# Edits to a nanobody against a bacterial carrier domain-containing protein

Target sequence: MDAPELDSYIRRKFAEHAEVPEDELFQSGVTLADVVGRSPRMTNSIDLMESFARTANSLRKDHGIRVRLPALPLDTPLTEVVALFLAECERQQPGAVA

Starting nanobody sequence: QVQLVESGGGLAKPGGSLRLSCVATGTSSTIVLMGWYRQAPGKDRELVAEIFWTRETNYADSVKGRFTISRDDAKNAVYLQMSDLKSEDTAVYYCNIVSLDLEKDGVPRDNYWGQGTRVTVSS

A model of the two together, with the target as the first chain:
């Protein structure tokens, strides 16, 4: 799939797994710490990483893409994490093998 | 298969220092938590220090200010710098990691333990 489609997919799946509406998550300035504070199911950073891991698992199941998640501090903007997912998707594209 | 290789234990005098290392191999999973536990003879295993993927840390009260945990995600390694060692720090120290298995439905949490490295502090 192309980058805009992957971006939309990643944002939707992460919001789904975090149990926070997508439009609340992807506002300007929202950080990983804000996500932990806004999610009704999160109590710590393991729960946050679990939501990213479930998003990565969805990418593998639906599109065959395997994303390794970097360690990032809690003041990281959420949109930066989405950008890292996209960059990893591009690195693993089948065309790079060909 | 995940393997944890621990090193750095040994003998120290009171007030001395040791640095423990643990390297995880054989995992494509995300390591969300790395830590050190210890078990003295006749006692239960207790948490010493842990460090999250965010670099947040927790320490047992008995080691605060004396021990420092750190991690190197490029190597999947966790370290425990032990300073101002006391006789009550004598124990077998175990490396522990918690990972998320991205290859399985439900993304289960997996918990792995090292075989332990002995630390002895005596005058």
């Amino acid at each position: 799939m192309d980058a805009p489609e992957l971006d939309s997919y990643i944002r939707r799946k992460f919001a789904e797994h975090a149990e926070v509406p997508e439009d609340e998550l992807f506002q300007s300035g929202v950080t990983l710490a804000d996500v932990v504070g806004r999610s009704p199911r999160m109590t710590n950073s393991i729960d946050l990483m679990e939501s990213f891991a479930r998003t990565a698992n969805s990418l593998r199941k639906d599109h065959g893409i395997r994303v390794r998640l970097p360690a990032l501090p809690l003041d990281t903007p959420l949109t930066e994490v989405v950008a890292l997912f996209l960059a990893e998707c591009e690195r693993q594209q089948p065309g790079a093998v060909a | 298969q995940v393997q944890l290789v621990e090193s750095g234990g040994g003998l120290a005098k009171p007030g001395g220092s040791l640095r423990l290392s643990c390297v995880a191999t054989g995992t494509s999973s995300t390591i969300v938590l790395m830590g050190w536990y210890r078990q003295a003879p006749g006692k239960d295993r207790e948490l010493v220090a842990e460090i999250f993927w965010t670099r947040e840390t927790n320490y047992a009260d008995s080691v605060k200010g004396r021990f420092t945990i750190s991690r190197d995600d490029a190597k999947n390694a966790v370290y425990l710098q032990m300073s101002d060692l006391k006789s009550e720090d004598t124990a077998v120290y175990y490396c522990n990691i918690v990972s998320l298995d991205l290859e399985k439905d439900g993304v289960p949490r997996d918990n792995y333990w090292g075989q332990g490295t002995r630390v002895t502090v005596s005058s």

The site ran along a helical stretch of the target, from Ser45 to Lys61, and onto the loop from Arg66 to Leu74. It combined hydrophobic surface (Ile46, Met49, Ala53, Leu74) with an acidic pair (Asp47, Glu50) and several basic residues (Arg60, Lys61, Arg66, Arg68). The nanobody met it with all three binding loops, CDR1, CDR2 and CDR3.

Residues were numbered sequentially along each chain, not by an antibody scheme, and all edits were to the binder. Every structure and change in binding came from a computational assessment of predicted interfaces, not from measurement. Each variant was compared with the working design, the best sequence up to that point.

## Variant 1: Thr54 to Trp, Asp105 to Tyr, Val107 to Gln

Trp54 in CDR2, with Tyr105 and Gln107 in CDR3, gave a predicted loss. The old residues had touched target Leu74, paired with target Lys61 and rested on the helix, respectively. No reliable pose emerged, so added bulk and lost charge were only possible causes.

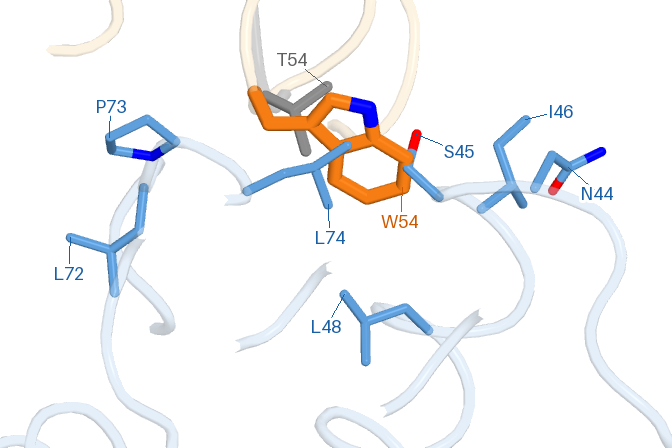
Thr54 to Trp overlaid on the earlier pose, with the old side chain gray, the new one orange and target residues, including Ser45 and Leu74, blue. These views use one predicted model apiece and draw its polar contacts as dashes; the text follows the consensus of the predictions, so the two can differ.

## Variant 2: Leu100 to Ile, Glu103 to Asp, Lys104 to Ser

With Ile100, Asp103 and Ser104 in CDR3, predicted affinity rose, and this became the working design. Ile100 kept target Met49 and Glu50 but left Ala53. The shorter Asp103 formed salt bridges with target Arg66 and Arg68 instead of Arg60 and Arg66. Ser104, like lysine, only grazed target Asn57 and Arg60. Removing a positive charge near arginine may have helped, but no edit was isolated.

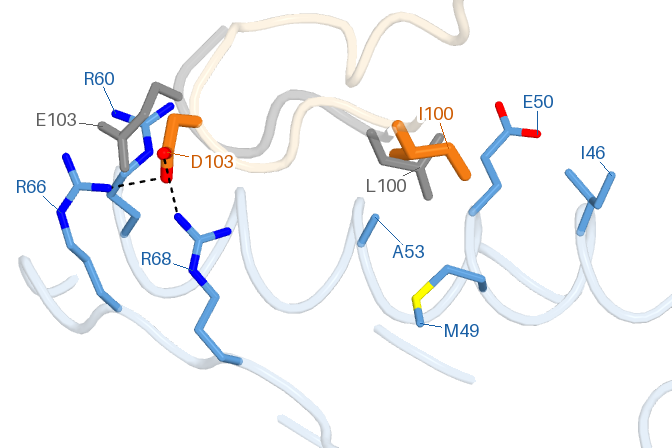
Glu103 to Asp and Leu100 to Ile, with target Met49, Glu50, Arg60, Arg66 and Arg68.

## Variant 3: Leu102 to Met

Met102 in CDR3 produced a large predicted gain and was carried forward. It retained leucine's contact with target Ala53 and backbone hydrogen bond to Asn57, and also reached Arg68. The longer, unbranched side chain probably let it lie along the arginine's nonpolar stem.

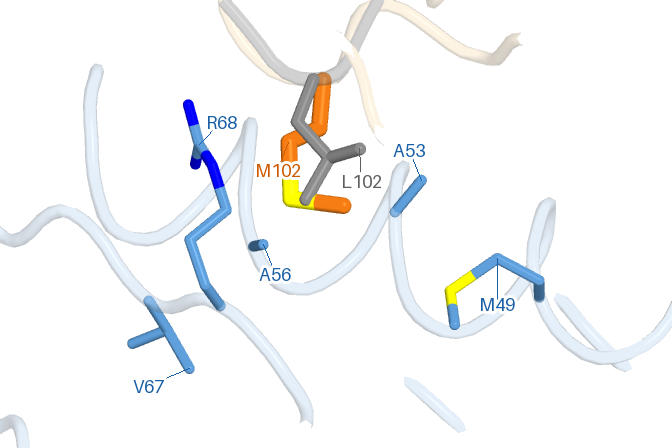
Leu102 to Met, with target Ala53, Ala56 and Arg68.

## Variant 4: Ile100 to Leu, Met102 to Pro, Ser104 to Leu

The CDR3 combination of Leu100, Pro102 and Leu104 was predicted to bind far more weakly. Leu100 regained target Ala53, and binder positions 102 and 104 kept their backbone hydrogen bonds to target Asn57. Pro102, however, no longer reached target Arg68, and its ring may have constrained the loop.

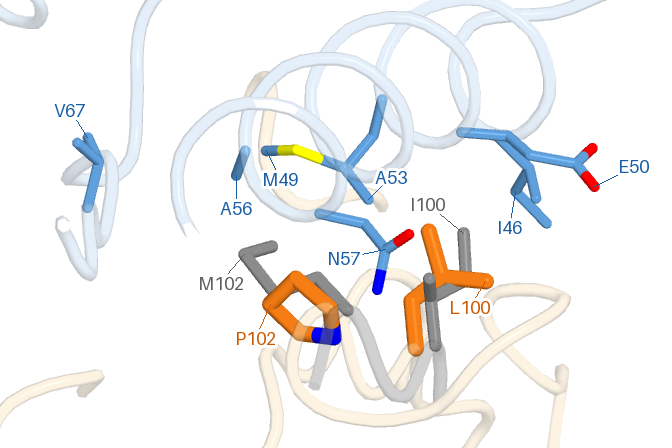
Met102 to Pro and Ile100 to Leu, with target Met49, Ala53 and Asn57.

## Variant 5: Thr54 to Phe, Asp105 to Ser, Val107 to Thr

Predicted affinity fell sharply with Phe54, Ser105 and Thr107. Phe54 added contacts with target Leu32, Leu48 and Met49, while binder Trp53 lost target Ser45. Ser105 gave up the salt bridge to target Lys61, and Thr107 traded valine's packing against the helix for a hydrogen bond to target Arg54. The new hydrophobic contacts apparently could not offset these losses.

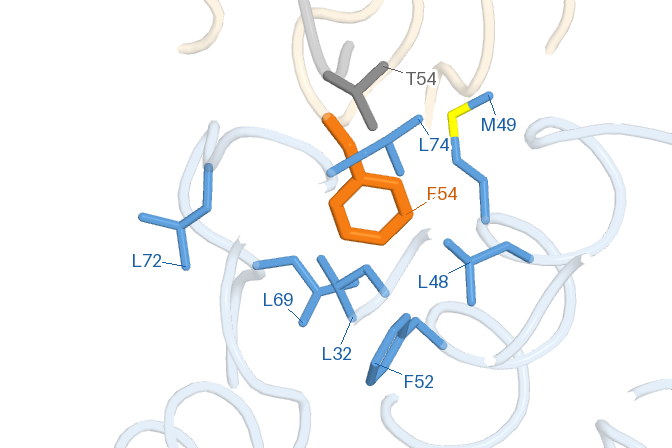
Thr54 to Phe, with target Leu32, Leu48, Met49 and Leu74.

## Variant 6: Thr30 to Ile, Phe52 to Ala, Met102 to Leu

Ile30, Ala52 and Leu102, one in each loop, brought a large predicted loss. Ile30 still touched target Met49, but the small Ala52 lost target Ile46, and binder positions 102 and 103 both lost target Arg68. Reversing the edit from variant 3 probably explained part of the decline.

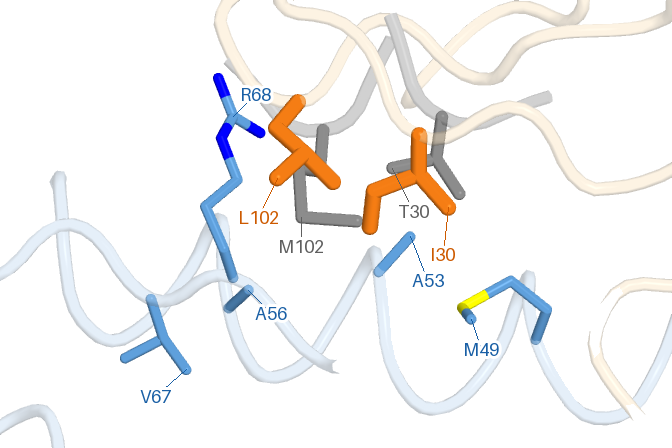
Met102 to Leu and Thr30 to Ile, with target Met49, Ala53 and Arg68.

## Variant 7: Thr54 to Trp, Val107 to Gln, Arg109 to Phe

Together, Trp54, Gln107 and Phe109 were predicted to diminish binding greatly. Arg109 in CDR3 had lain against target Ile46 and formed salt bridges with Asp47 and Glu50, which phenylalanine cannot make. That was a plausible cost, although the variant could not be placed reliably.

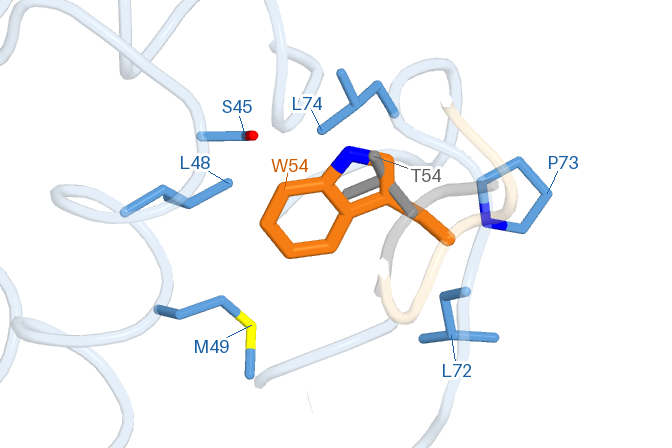
Thr54 to Trp, with target Ser45, Met49 and Leu74.

## Variant 8: Met102 to Ile, Ser104 to Leu, Asn111 to Asp

A large predicted loss followed the introduction of Ile102, Leu104 and Asp111 in CDR3. The branched Ile102 kept target Ala53 but not Arg68, which also lost its salt bridge to binder Asp103. Leu104 lacked the backbone hydrogen bond to target Asn57, and position 111 made no lasting contact in either form. Methionine's reach again seemed relevant.

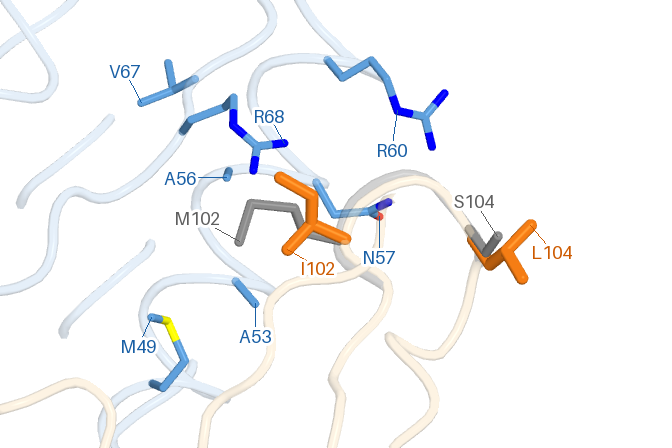
Met102 to Ile and Ser104 to Leu, with target Ala53, Asn57 and Arg68.

## Variant 9: Leu33 to Asp, Phe52 to Leu, Asp103 to Glu

With Asp33, Leu52 and Glu103, the nanobody was predicted to bind much more weakly. Asp33 in CDR1 put a charge against hydrophobic target Ile46, a likely mismatch, while Leu52 lost that residue. Glu103 paired with target Arg60 in place of Arg68, and binder Met102 also left Arg68.

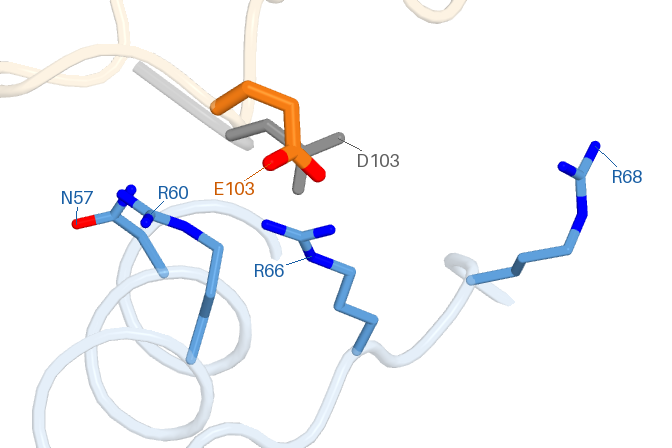
Asp103 to Glu, with target Arg60, Arg66 and Arg68.

## Variant 10: Phe52 to Leu, Val98 to Ile, Asp105 to Glu

Leu52, Ile98 and Glu105 lowered predicted affinity steeply. Leu52 still met target Ile46, Ile98 in CDR3 brushed it as valine had, and Glu105 kept the salt bridge to target Lys61. Elsewhere, binder Met102 lost target Arg68 and binder Glu56 gained a hydrogen bond to target Ser45. These modest shifts did not clearly explain so large an effect.

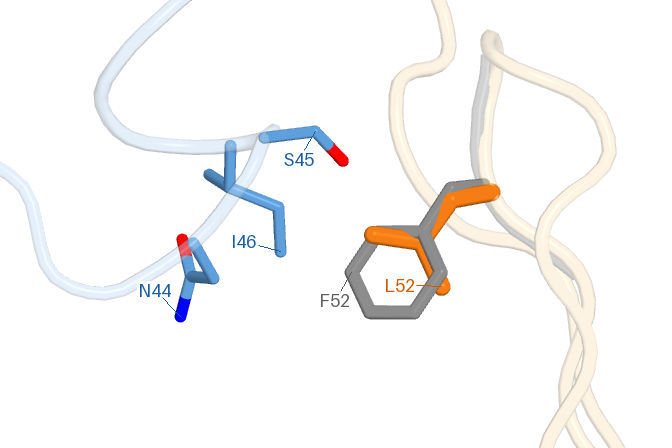
Phe52 to Leu, with target Asn44, Ser45 and Ile46.

## Variant 11: Thr54 to Gly, Asp103 to Glu, Ser104 to Gly

The outcome for Gly54, Glu103 and Gly104 was a large predicted loss. Gly54 replaced packing against target Leu74 with backbone hydrogen bonds to Ser45 and Leu74, while binder Trp53 and Glu56 lost those two residues, respectively. The edited CDR3 positions kept their polar contacts. Two glycines may have made the loops more costly to order.

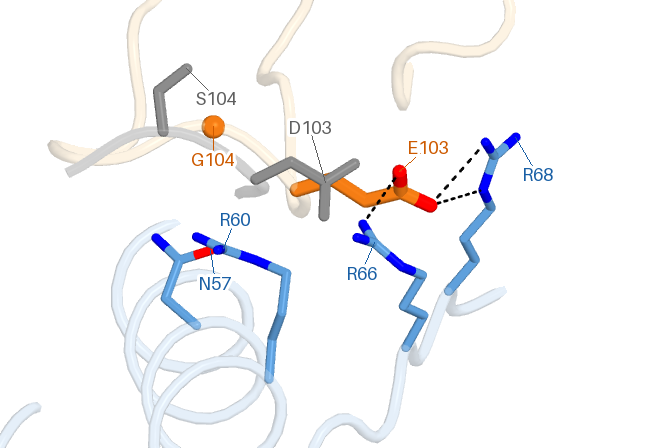
Asp103 to Glu and Ser104 to Gly, with target Asn57, Arg60, Arg66 and Arg68.

## Variant 12: Val32 to Leu, Leu33 to Ile, Asp103 to Pro

Leu32 and Ile33 in CDR1, combined with Pro103, were predicted to weaken binding severely. The old CDR1 pair had covered target Ile46, with Val32 also on Met49, and Asp103 had engaged the target's arginines. Proline removed that negative charge, but without a dependable pose the cause remained uncertain.

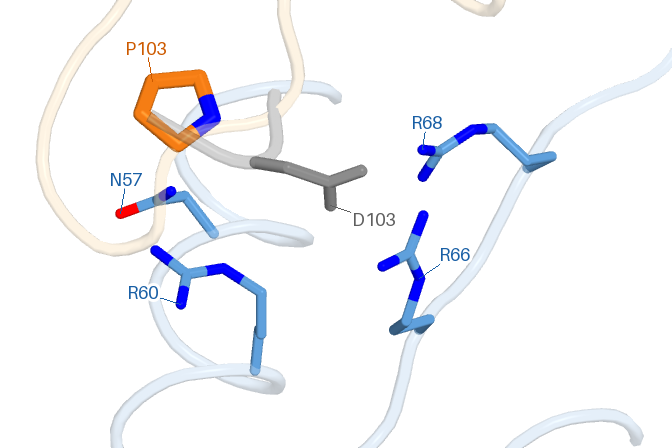
Asp103 to Pro overlaid on the earlier pose, with target Arg60, Arg66 and Arg68.

## Variant 13: Ser28 to Leu, Thr54 to Val, Asp105 to Glu

Predicted affinity dropped markedly with Leu28, Val54 and Glu105. Position 28 in CDR1 lost a marginal contact with target Arg68. Val54 added contact with target Ser45 and a backbone hydrogen bond to Leu74, and Glu105 retained target Lys61. Binder Trp53 shifted from target Ser45 and Leu48 to Pro70 and Ala71. No clear cause stood out.

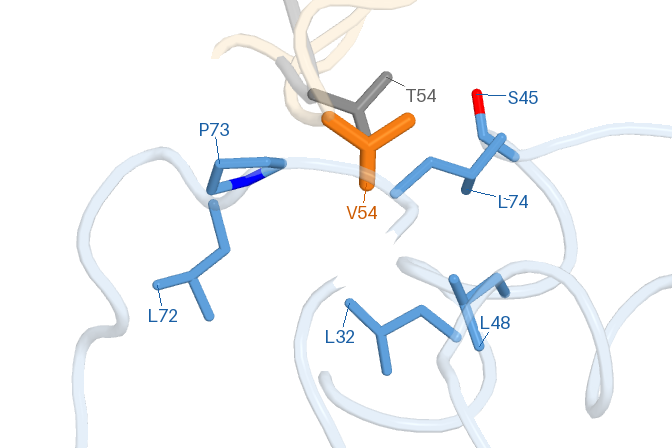
Thr54 to Val, with target Ser45, Leu48 and Leu74.

## Variant 14: Thr57 to Ile

Ile57 in CDR2 left predicted binding essentially unchanged and was not adopted. Neither side chain made a persistent target contact, consistent with a position outside the interface.

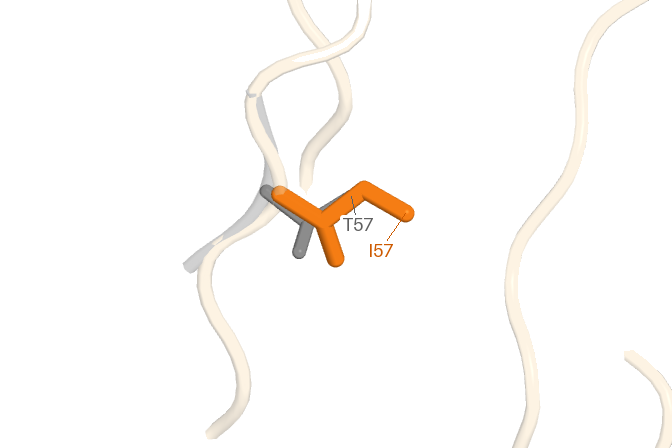
Thr57 to Ile, with no target residue near enough to draw.

## Variant 15: Trp53 to Leu, Thr57 to Ile, Val98 to Ile

Leu53, Ile57 and Ile98 were predicted to boost binding, and all three entered the working design. In CDR2, Trp53 had contacted target Ser45, Leu48, Met49 and Phe52, with a hydrogen bond to the Ser45 backbone. The smaller Leu53 sat against target Met49 and Ala71, and binder Thr54 now hydrogen-bonded to target Ser45. Binder Thr30 moved from target Met49 to Leu69, and binder Asp103 lost its bridge to target Arg68.

Ile57 stayed clear of the target, and Ile98 only skimmed target Ile46. A better CDR2 fit was therefore a reasonable inference, though Leu53 was never tested alone.

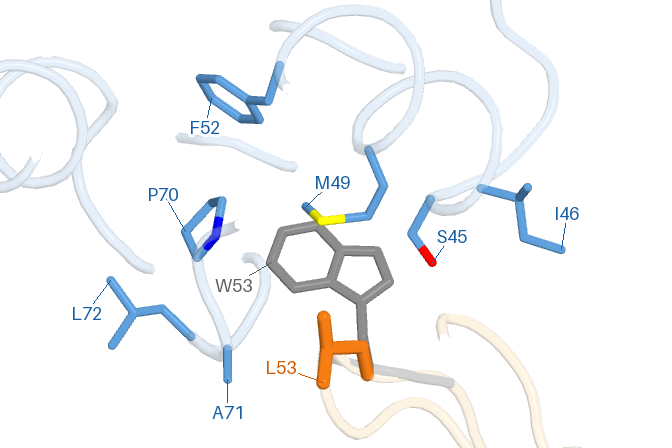
Trp53 to Leu, with target Ser45, Met49 and Ala71.

## Variant 16: Leu33 to Ile, Leu53 to Glu, Asp105 to Glu

The variant carrying Ile33, Glu53 and Glu105 showed a large predicted loss. The old residues had contacted target Ile46, Met49 with Ala71, and Lys61, respectively. Modelling gave no trustworthy arrangement, but a charged Glu53 would probably suit leucine's nonpolar surroundings poorly.

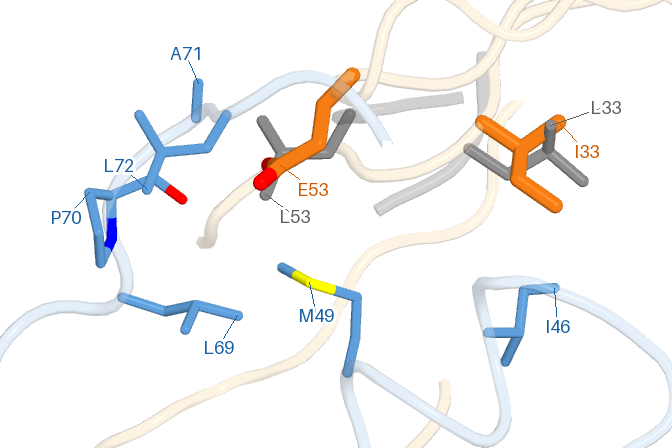
Leu53 to Glu and Leu33 to Ile, with target Ile46, Met49 and Ala71.

## Variant 17: Thr30 to Asp, Glu56 to Pro, Ser104 to Val

With Asp30, Pro56 and Val104, predicted affinity fell heavily. Asp30 lost target Leu69, and Val104 remained peripheral. Pro56 in CDR2 gave up target Leu74 and a hydrogen bond to Ser45. Binder Thr54 also lost target Ser45, suggesting that proline had disturbed the loop.

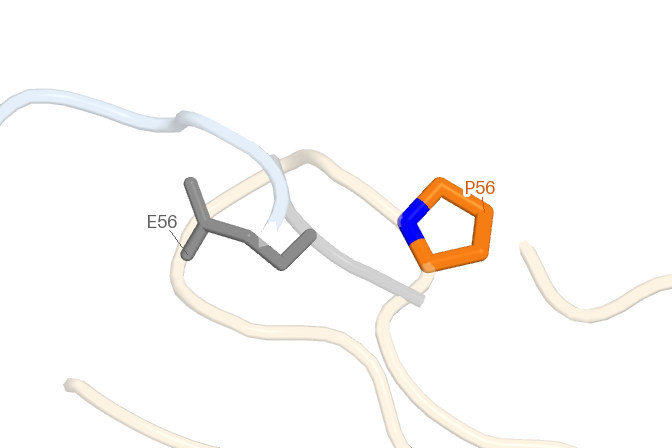
Glu56 to Pro, with the old binder overlaid on the new pose and no target residue near enough to draw.

## Variant 18: Val32 to Thr, Ser104 to Ala, Asp105 to Asn

Thr32, Ala104 and Asn105 were predicted to diminish binding substantially. Threonine put a hydroxyl where valine had met target Ile46 and Met49, and asparagine removed the charge facing target Lys61. Ser104 had scarcely contacted target Asn57. Either of the first two effects could have mattered, but the pose was too uncertain to tell.

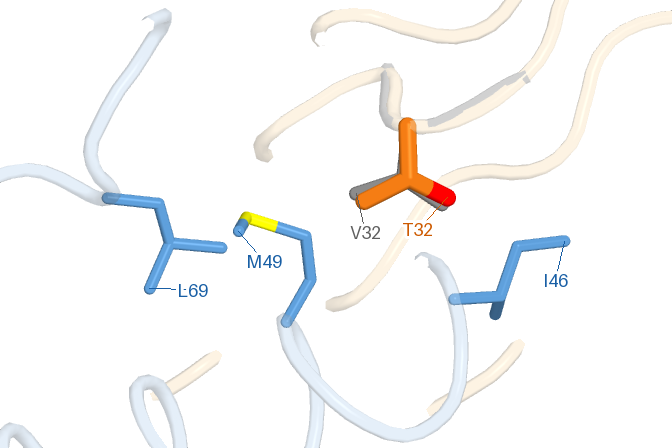
Val32 to Thr overlaid on the earlier pose, with target Ile46, Met49 and Leu69.

## Variant 19: Phe52 to Met, Glu56 to Tyr, Met102 to Ser

The design with Met52, Tyr56 and Ser102 was predicted to bind far more weakly. Position 52 moved from target Ile46 to Ser45, and Tyr56 kept target Leu74 but lost the Ser45 hydrogen bond. Ser102 held target Ala53 and Asn57 but lost Arg68 and Leu69, probably because it was too short.

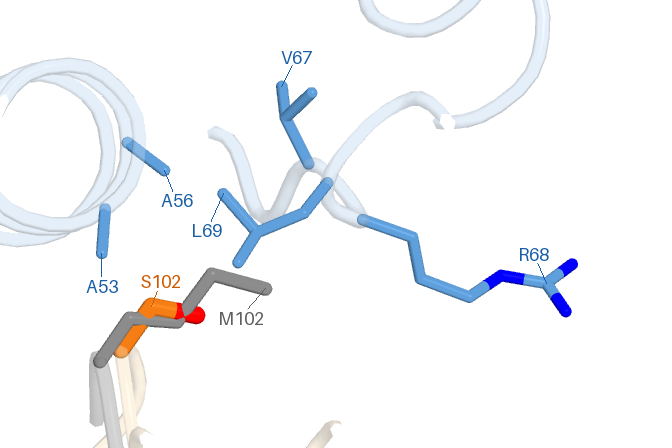
Met102 to Ser, with target Ala53, Arg68 and Leu69.

## The final design

Variant 15 was the best overall and was predicted to bind far more tightly than the starting nanobody. It carried Trp53 to Leu, Thr57 to Ile, Val98 to Ile, Leu100 to Ile, Leu102 to Met, Glu103 to Asp and Lys104 to Ser, and its interface was modelled with confidence.

Final sequence: QVQLVESGGGLAKPGGSLRLSCVATGTSSTIVLMGWYRQAPGKDRELVAEIFLTREINYADSVKGRFTISRDDAKNAVYLQMSDLKSEDTAVYYCNIISIDMDSDGVPRDNYWGQGTRVTVSS

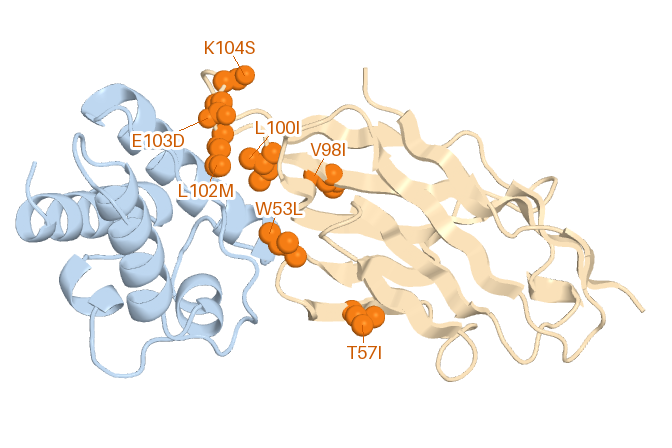
The final complex, with the target pale blue, the binder pale orange and side chains differing from the start as orange spheres.

## What the target wants from a binder

The predictions favored nonpolar side chains over target Ile46 and Met49, supplied by binder Val32, Leu33, Phe52, Leu53 and Ile100. Beside them, binder Thr54 and Glu56 combined hydrogen bonds to target Ser45 with contact to Leu74. The clearest single preference was for long, flexible methionine at binder position 102, spanning target Ala53 and Arg68.

The favored CDR3 also matched the target's charges, with binder Asp103 facing Arg60 and Arg66, binder Asp105 facing Lys61, and binder Arg109 facing Asp47 and Glu50. Binder Val107 added compact nonpolar packing against the helix.

The predictions disfavored variants that put polar or charged groups on the hydrophobic patch, introduced proline at contacting loop positions, or replaced binder Phe52, Thr54, Met102 or Asp105, even with similar residues. Most of this evidence came from combined edits, so it applied less firmly to any one position.